Target, a helix-turn-helix type 11 domain-containing protein from Aquimarina: MGIIIKHIKTIERIDQLTRLQATGSPEQLASRLGISKTKLYRIIDLMKELNAPICYDVAIQSYIYVEEVGFKFGFYSKEQNSNTRSHLASVL

Starting design, a 63-residue minibinder: SGPEEEEAEGLLTLPDQAADIRSVMAAMNALPNPTEEDFMRAARRADRRAERIIEERRRRRAQ

The two are predicted to dock like this:
Amino acid sequence: MGIIIKHIKTIERIDQLTRLQATGSPEQLASRLGISKTKLYRIIDLMKELNAPICYDVAIQSYIYVEEVGFKFGFYSKEQNSNTRSHLASVL
Amino acid sequence: SGPEEEEAEGLLTLPDQAADIRSVMAAMNALPNPTEEDFMRAARRADRRAERIIEERRRRRAQ
């Protein structure tokens, strides 16, 4: 699996957990993803480069989105006219 | 990931990686009803671009 595909898959998993406010601490999230904390921070920075409004909330020990976002990572088309969404878009 | 994959990743800057992911997003957004197969096709294209960048940077570093 290539570098870009791996990053997209990892971002999808982080997005799902972030929406549930259930990522845990950076240590817990990195362990769950099977990556180092350093790599996790790089992926979080990549999400920010992609304009994700993600930050870590210490009080609830989770990454959160600080704005309501439709985080459709490359999958939404002209979504209001689509009868069927991509399975990957649905799981994000 | 193995040591070769980590070295290859290190040759891609954050903007390079973001640009590749944006290209996948643009390709999917251009389709009226994107499927998982469409995603994999676009993502593989982005990976091939990333590989070319890595190859070029390895060549410059070696020479």

The site is largely helical. The target offers nonpolar side chains near its N-terminus (I3, I4, I5, I8) and at L46, L50 and F73, alongside the polar K6, H7, K39, R42, D45 and E49.

Every structure and outcome here is predicted by a model, and no binding was measured. Each trial swaps binder residues in the incumbent, the best design so far, and is judged against it.

## Trial 1

What do E5→I, L14→F, A43→L and D47→E, spread over the binder's three helices, do together?

Result: The variant scores far below the starting design, which stays. Originally, E5 forms a salt bridge with target K6, L14 and A43 rest on target L46 and I5 respectively, and D47 hydrogen-bonds to the backbone of target I3, I4 and I5. The variant cannot be placed reliably, so its contacts are unknown and no single swap can be blamed.

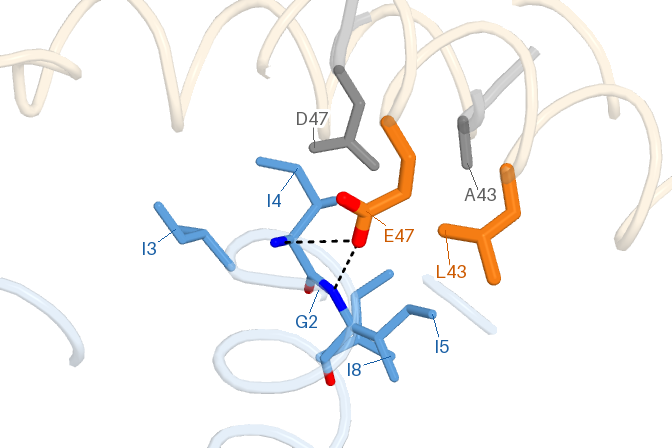
D47→E and A43→L near target G2, I3, I4, I5 and I8, with old side chains gray, new ones orange and target residues blue. Only one of the repeated predictions is pictured each time, with dashes for its possible hydrogen bonds; some don't hold up in repeat predictions, and the text doesn't count them.

## Trial 2

How does Q17→S in helix 2 fare with D47→H and A50→L in helix 3?

Result: The predicted effect is strongly negative. In the incumbent, Q17 hydrogen-bonds to target H7, while D47 and A50 both lie against target I4. Larger side chains might crowd that spot, but no dependable complex emerges to show it.

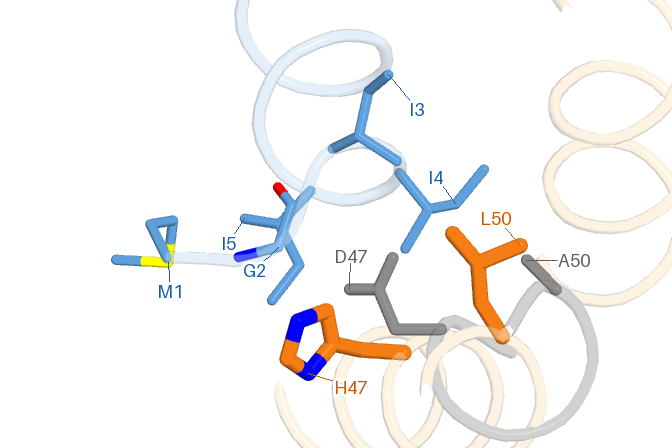
D47→H and A50→L beside target M1 through I5.

## Trial 3

What follows from P15→K alone, early in helix 2?

Result: It is superior by the score, and K15 is carried forward. Proline only grazes target E49, whereas lysine forms a salt bridge with it, a plausible source of the gain. Elsewhere, binder N29 gains a hydrogen bond to the backbone of target G74 and binder P34 meets target Y76, while binder E5 stops packing against target K6.

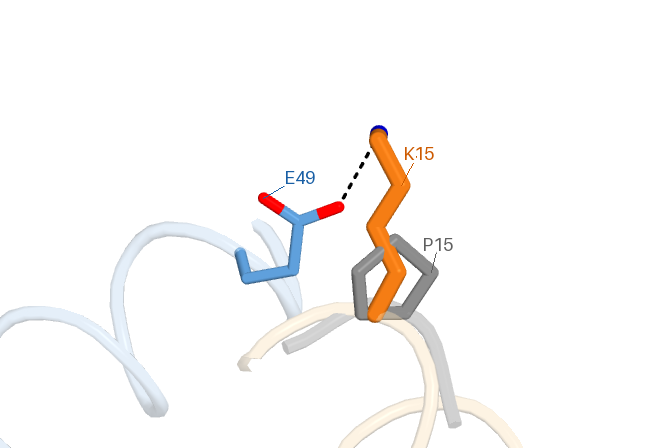
P15→K with target E49.

## Trial 4

Does shortening an acid in helix 1, E9→D, matter?

Result: The variant scores below the incumbent and is dropped. Like glutamate, D9 touches target I3, hydrogen-bonds to target H7 and pairs with target K39. Binder D9 and L12 also gain backbone hydrogen bonds with target R42, so the contacts do not explain the decline.

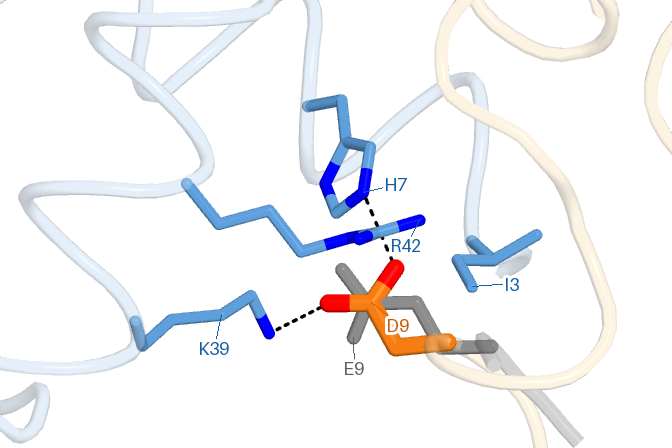
E9→D among target I3, H7, K39 and R42.

## Trial 5

What happens with Q17→L and M25→A in helix 2, plus N33→G in a loop?

Result: The predicted effect is positive, and all three swaps join the incumbent. L17 trades glutamine's hydrogen bond to target H7 for packing against that residue, and still meets target L46. A25 gives up methionine's contacts with target I8 and F71 and only brushes target F73 and L92. Position 33 has no lasting contact either way. Binder L12 and L14 now engage target R42, while the recent contacts of binder N29 and P34 disappear. Leucine may suit the nonpolar surface around target L46, but its share is not isolated.

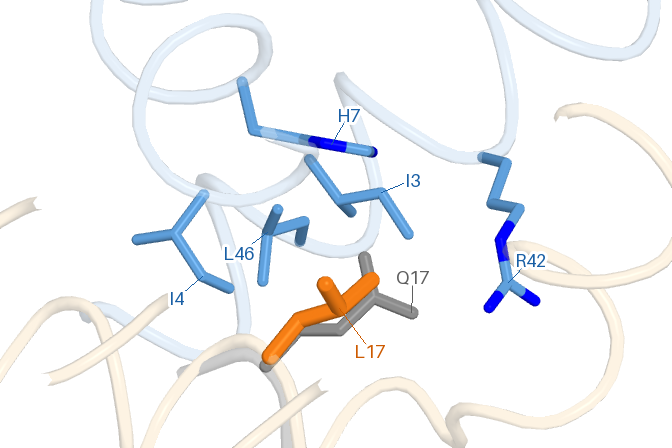
Q17→L with target I3, I4, H7, R42 and L46.

## Trial 6

How do R22→M in helix 2 and D47→Q and R57→K in helix 3 perform?

Result: By the score, the combination is far inferior. The incumbent's R22 hydrogen-bonds to the backbone of target E49, and its D47 to that of target I3 and I4, while its R57 has no regular partner. The variant's placement is too uncertain to tell which change matters.

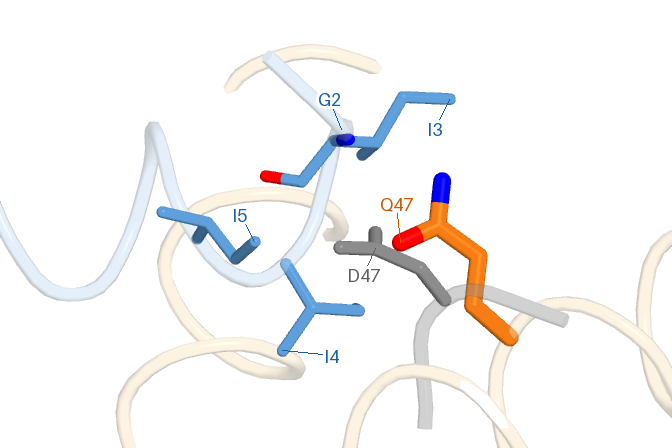
D47→Q, overlaid on the earlier design's pose, with target G2 through I5.

## Trial 7

What comes of L17→F in helix 2 with R44→N and D47→Y in helix 3?

Result: This set scores far below the incumbent. Beforehand, L17 sits against target H7 and L46, R44 skims target I5, and D47 holds the target's N-terminal backbone. Aromatic rings may be too bulky at 17 or 47, though without a trustworthy structure that remains a guess.

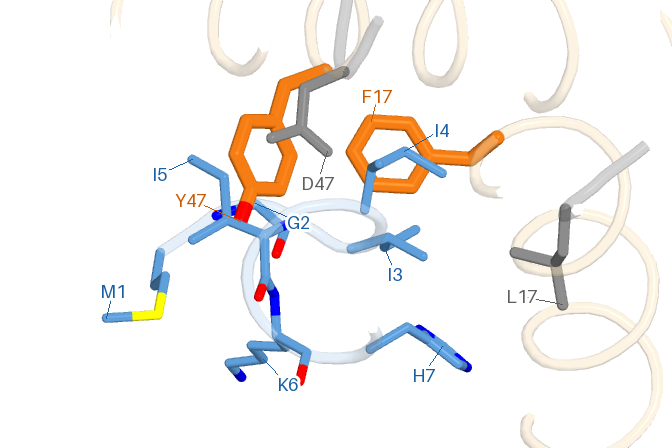
D47→Y and L17→F, overlaid on the earlier design's pose, with target M1 through H7.

## Trial 8

Where does the set E9→D, D20→L, A43→V and D47→Q land?

Result: It scores above the incumbent and replaces it. L20 in helix 2 still lies on target I4, and V43 in helix 3 on target I5, which binder F39 now also reaches. Replacing a charge with hydrocarbon and enlarging alanine plausibly suit these isoleucines. D9 gives up packing on target I3 and H7 but forms salt bridges with both target K39 and R42. Q47 keeps aspartate's hydrogen bonds to the backbone of target I3 and I4.

No swap earns the credit alone. Still, glutamine is evidently tolerated at 47 here despite trial 6, and E9→D, unfavorable alone, can be part of a favorable set.

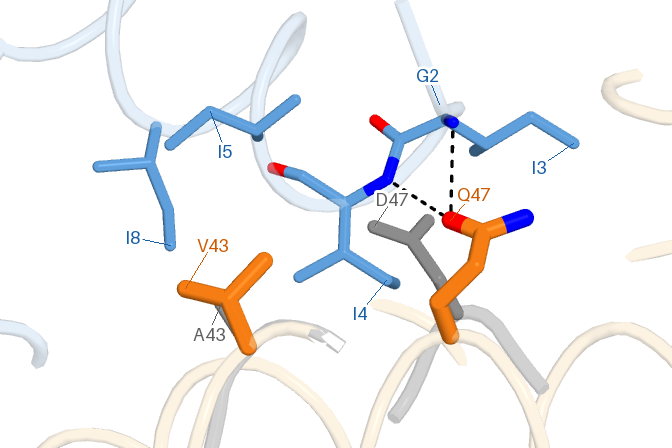
D47→Q and A43→V near target G2, I3, I4, I5 and I8.

## Trial 9

What is the effect of L17→D, A18→M and L20→M in helix 2 with F39→L in helix 3?

Result: The predicted effect is negative and large. All four original side chains pack against the target: L17 on H7 and L46, A18 on E49 and L50, L20 on I4, and F39 on I5, I8, L88 and V91. Burying an acid at 17 could be costly, but the variant has no reliable arrangement in which to check.

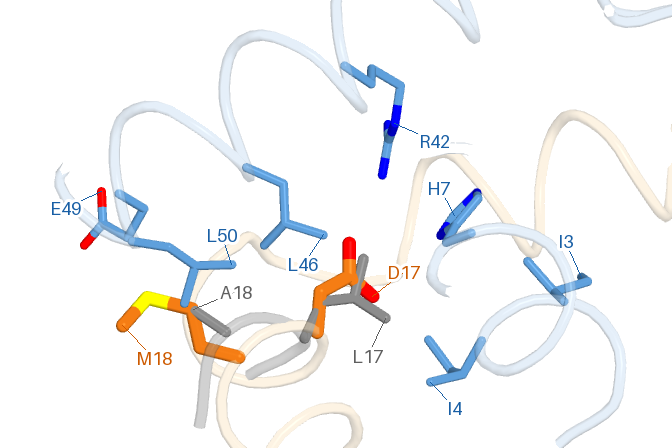
L17→D and A18→M with target I3, I4, H7, R42, L46, E49 and L50.

## Trial 10

How does I21→K, in the middle of helix 2, turn out?

Result: It is far inferior by the score. I21 nestles among target I8, L50 and F73, and with lysine the model finds no convincing complex. The likely reason is that a charged group would shed water in a nonpolar patch with nothing to pair with.

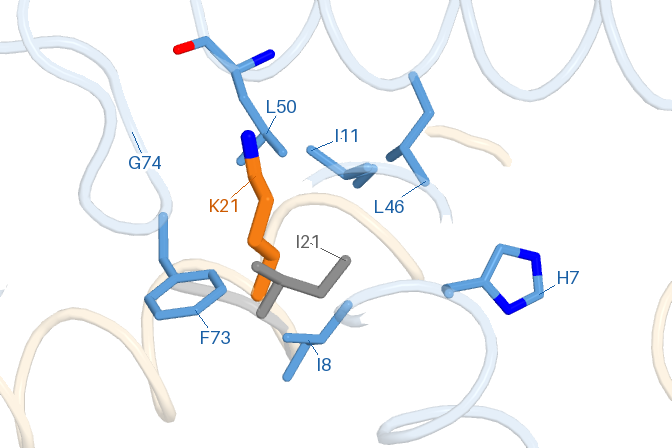
I21→K, overlaid on the earlier design's pose, with target residues including I8, L50 and F73.

## Trial 11

What about D9→E together with the loop swaps P34→G and T35→D?

Result: The variant scores about level with the incumbent, which stays. E9 keeps the salt bridge to target K39 and exchanges the links to target R42 for contacts with target I3 and H7, perhaps an even trade. Neither loop position holds the target steadily, before or after.

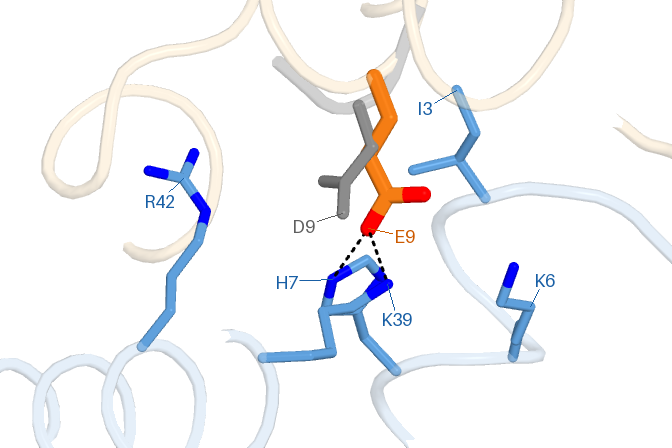
D9→E among target I3, K6, H7, K39 and R42.

## Trial 12

How do the helix swaps E6→M and E36→R combine with the loop swaps L12→E and T13→I?

Result: Their predicted effect is sharply negative. In the incumbent, L12 covers target I3 and makes a backbone hydrogen bond with target R42, and E36 leans on target V91. Binder E6 and T13 make little contact. An acid facing target I3 is a reasonable suspect, but the new contacts cannot be resolved.

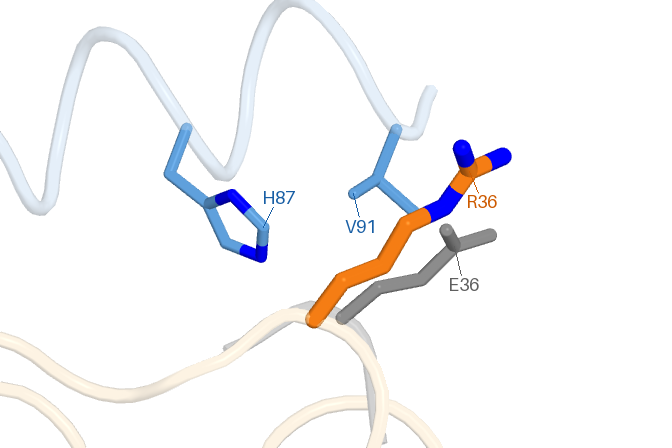
E36→R, overlaid on the earlier design's pose, with target H87 and V91.

## Trial 13

What does D9→E do alongside R22→M, A25→R and N29→R in helix 2?

Result: The predicted effect is roughly neutral, and the incumbent stands. E9 pairs with target K6 and K39 instead of K39 and R42. M22 loses arginine's hydrogen bond to the backbone of target E49 but rests on target L50. R25 meets target F73 as alanine does, and position 29 goes from slight contact to none that lasts. These positions appear permissive, although opposing effects could cancel.

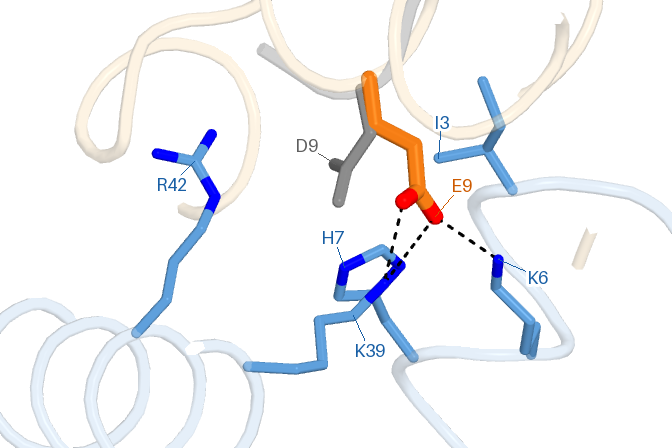
D9→E beside target I3, K6, H7, K39 and R42.

## Trial 14

How does an aromatic ring in helix 2, I21→Y, compare?

Result: Tyrosine is inferior by the score, so I21 stays. Y21 retains target I8, L50 and F73 and adds target I11 and F71. However, binder L14, A18 and V24 lose their packing on target R42, L50 and I8, respectively. The ring seems to suit this patch better than lysine does, but its bulk may unseat the rest of the helix.

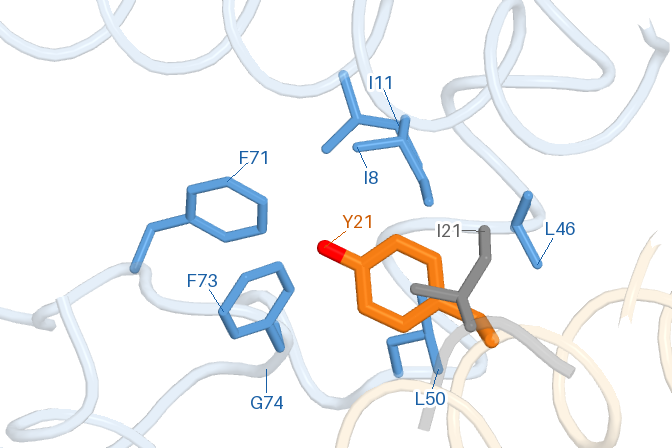
I21→Y with target I8, I11, L46, L50, F71, F73 and G74.

## Trial 15

What happens with S1→Y at the N-terminus, E5→F in helix 1 and T35→L in a loop?

Result: The design scores far below the incumbent. Beforehand, E5 forms a salt bridge with target K6, which S1 only just reaches, and T35 has no stable contact. Phenylalanine cannot supply that charge pair, nor can the isoleucine of trial 1. Both variants carry other swaps and lack a credible bound structure, so the bridge's importance is only an inference.

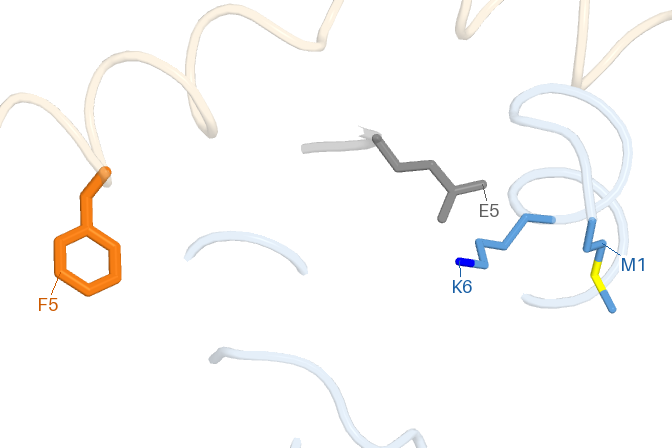
E5→F, overlaid on the earlier design's pose, with target M1 and K6.

## Trial 16

What does the loop swap T35→Q do alone?

Result: The score is essentially unchanged, and T35 is kept. Neither side chain makes a persistent target contact, which probably explains the indifference.

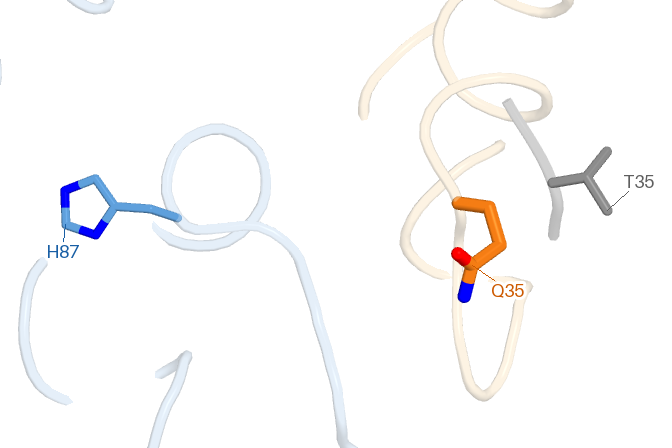
T35→Q with target H87.

## Trial 17

How does a longer side chain in helix 2, V24→M, fare?

Result: The predicted effect is negative, so V24 stays. Both residues touch target I8. With methionine, binder D9 gains a hydrogen bond to target H7, but binder L14 and A18 lose their packing on target R42 and L50. The same losses accompany I21→Y, suggesting that extra bulk here shifts helix 2.

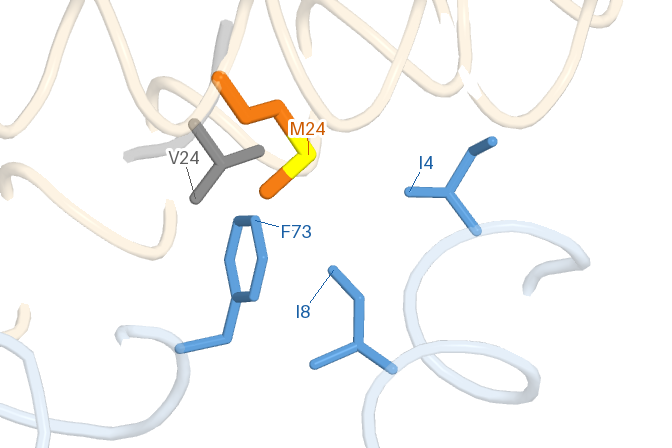
V24→M with target I4, I8 and F73.

## What the target wants

The best design overall comes from trial 8: SGPEEEEADGLLTLKDLAALIRSVAAAMNALPGPTEEDFMRAVRRAQRRAERIIEERRRRRAQ

It carries E9→D, P15→K, Q17→L, D20→L, M25→A, N33→G, A43→V and D47→Q. It scores far above the start, and its predicted interface is confident.

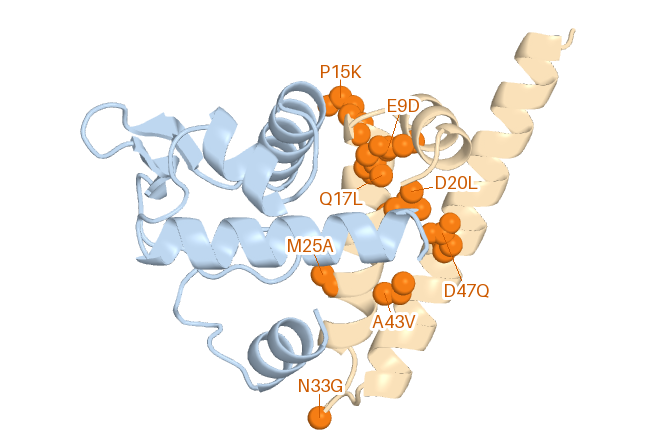
The final complex, with the target pale blue, the binder pale orange and side chains that differ from the start as orange spheres.

The predictions favor a nonpolar binder face on helices 2 and 3: L17 against target H7 and L46, I21 and V24 around target I8, L20, A46 and A50 over target I4, and F39 and V43 on target I5. The clearest evidence is at binder positions 21 and 24, where compact, branched side chains outscore the larger or charged ones tried.

Around that face, they favor polar partners: lysine at 15 for target E49, an acid at 9 for target K39, and probably an acid at 5 for target K6. At 47, aspartate or glutamine can hydrogen-bond to the target's N-terminal backbone. Binder loop positions 33 to 35 appear to contribute little directly.

The predictions argue against lysine at 21 and extra bulk at 21 or 24, even when it reaches more of the target. Less certainly, since the swaps come in groups, they disfavor acids at 12 and 17, rings at 17 and 47, and nonpolar replacements for binder E5.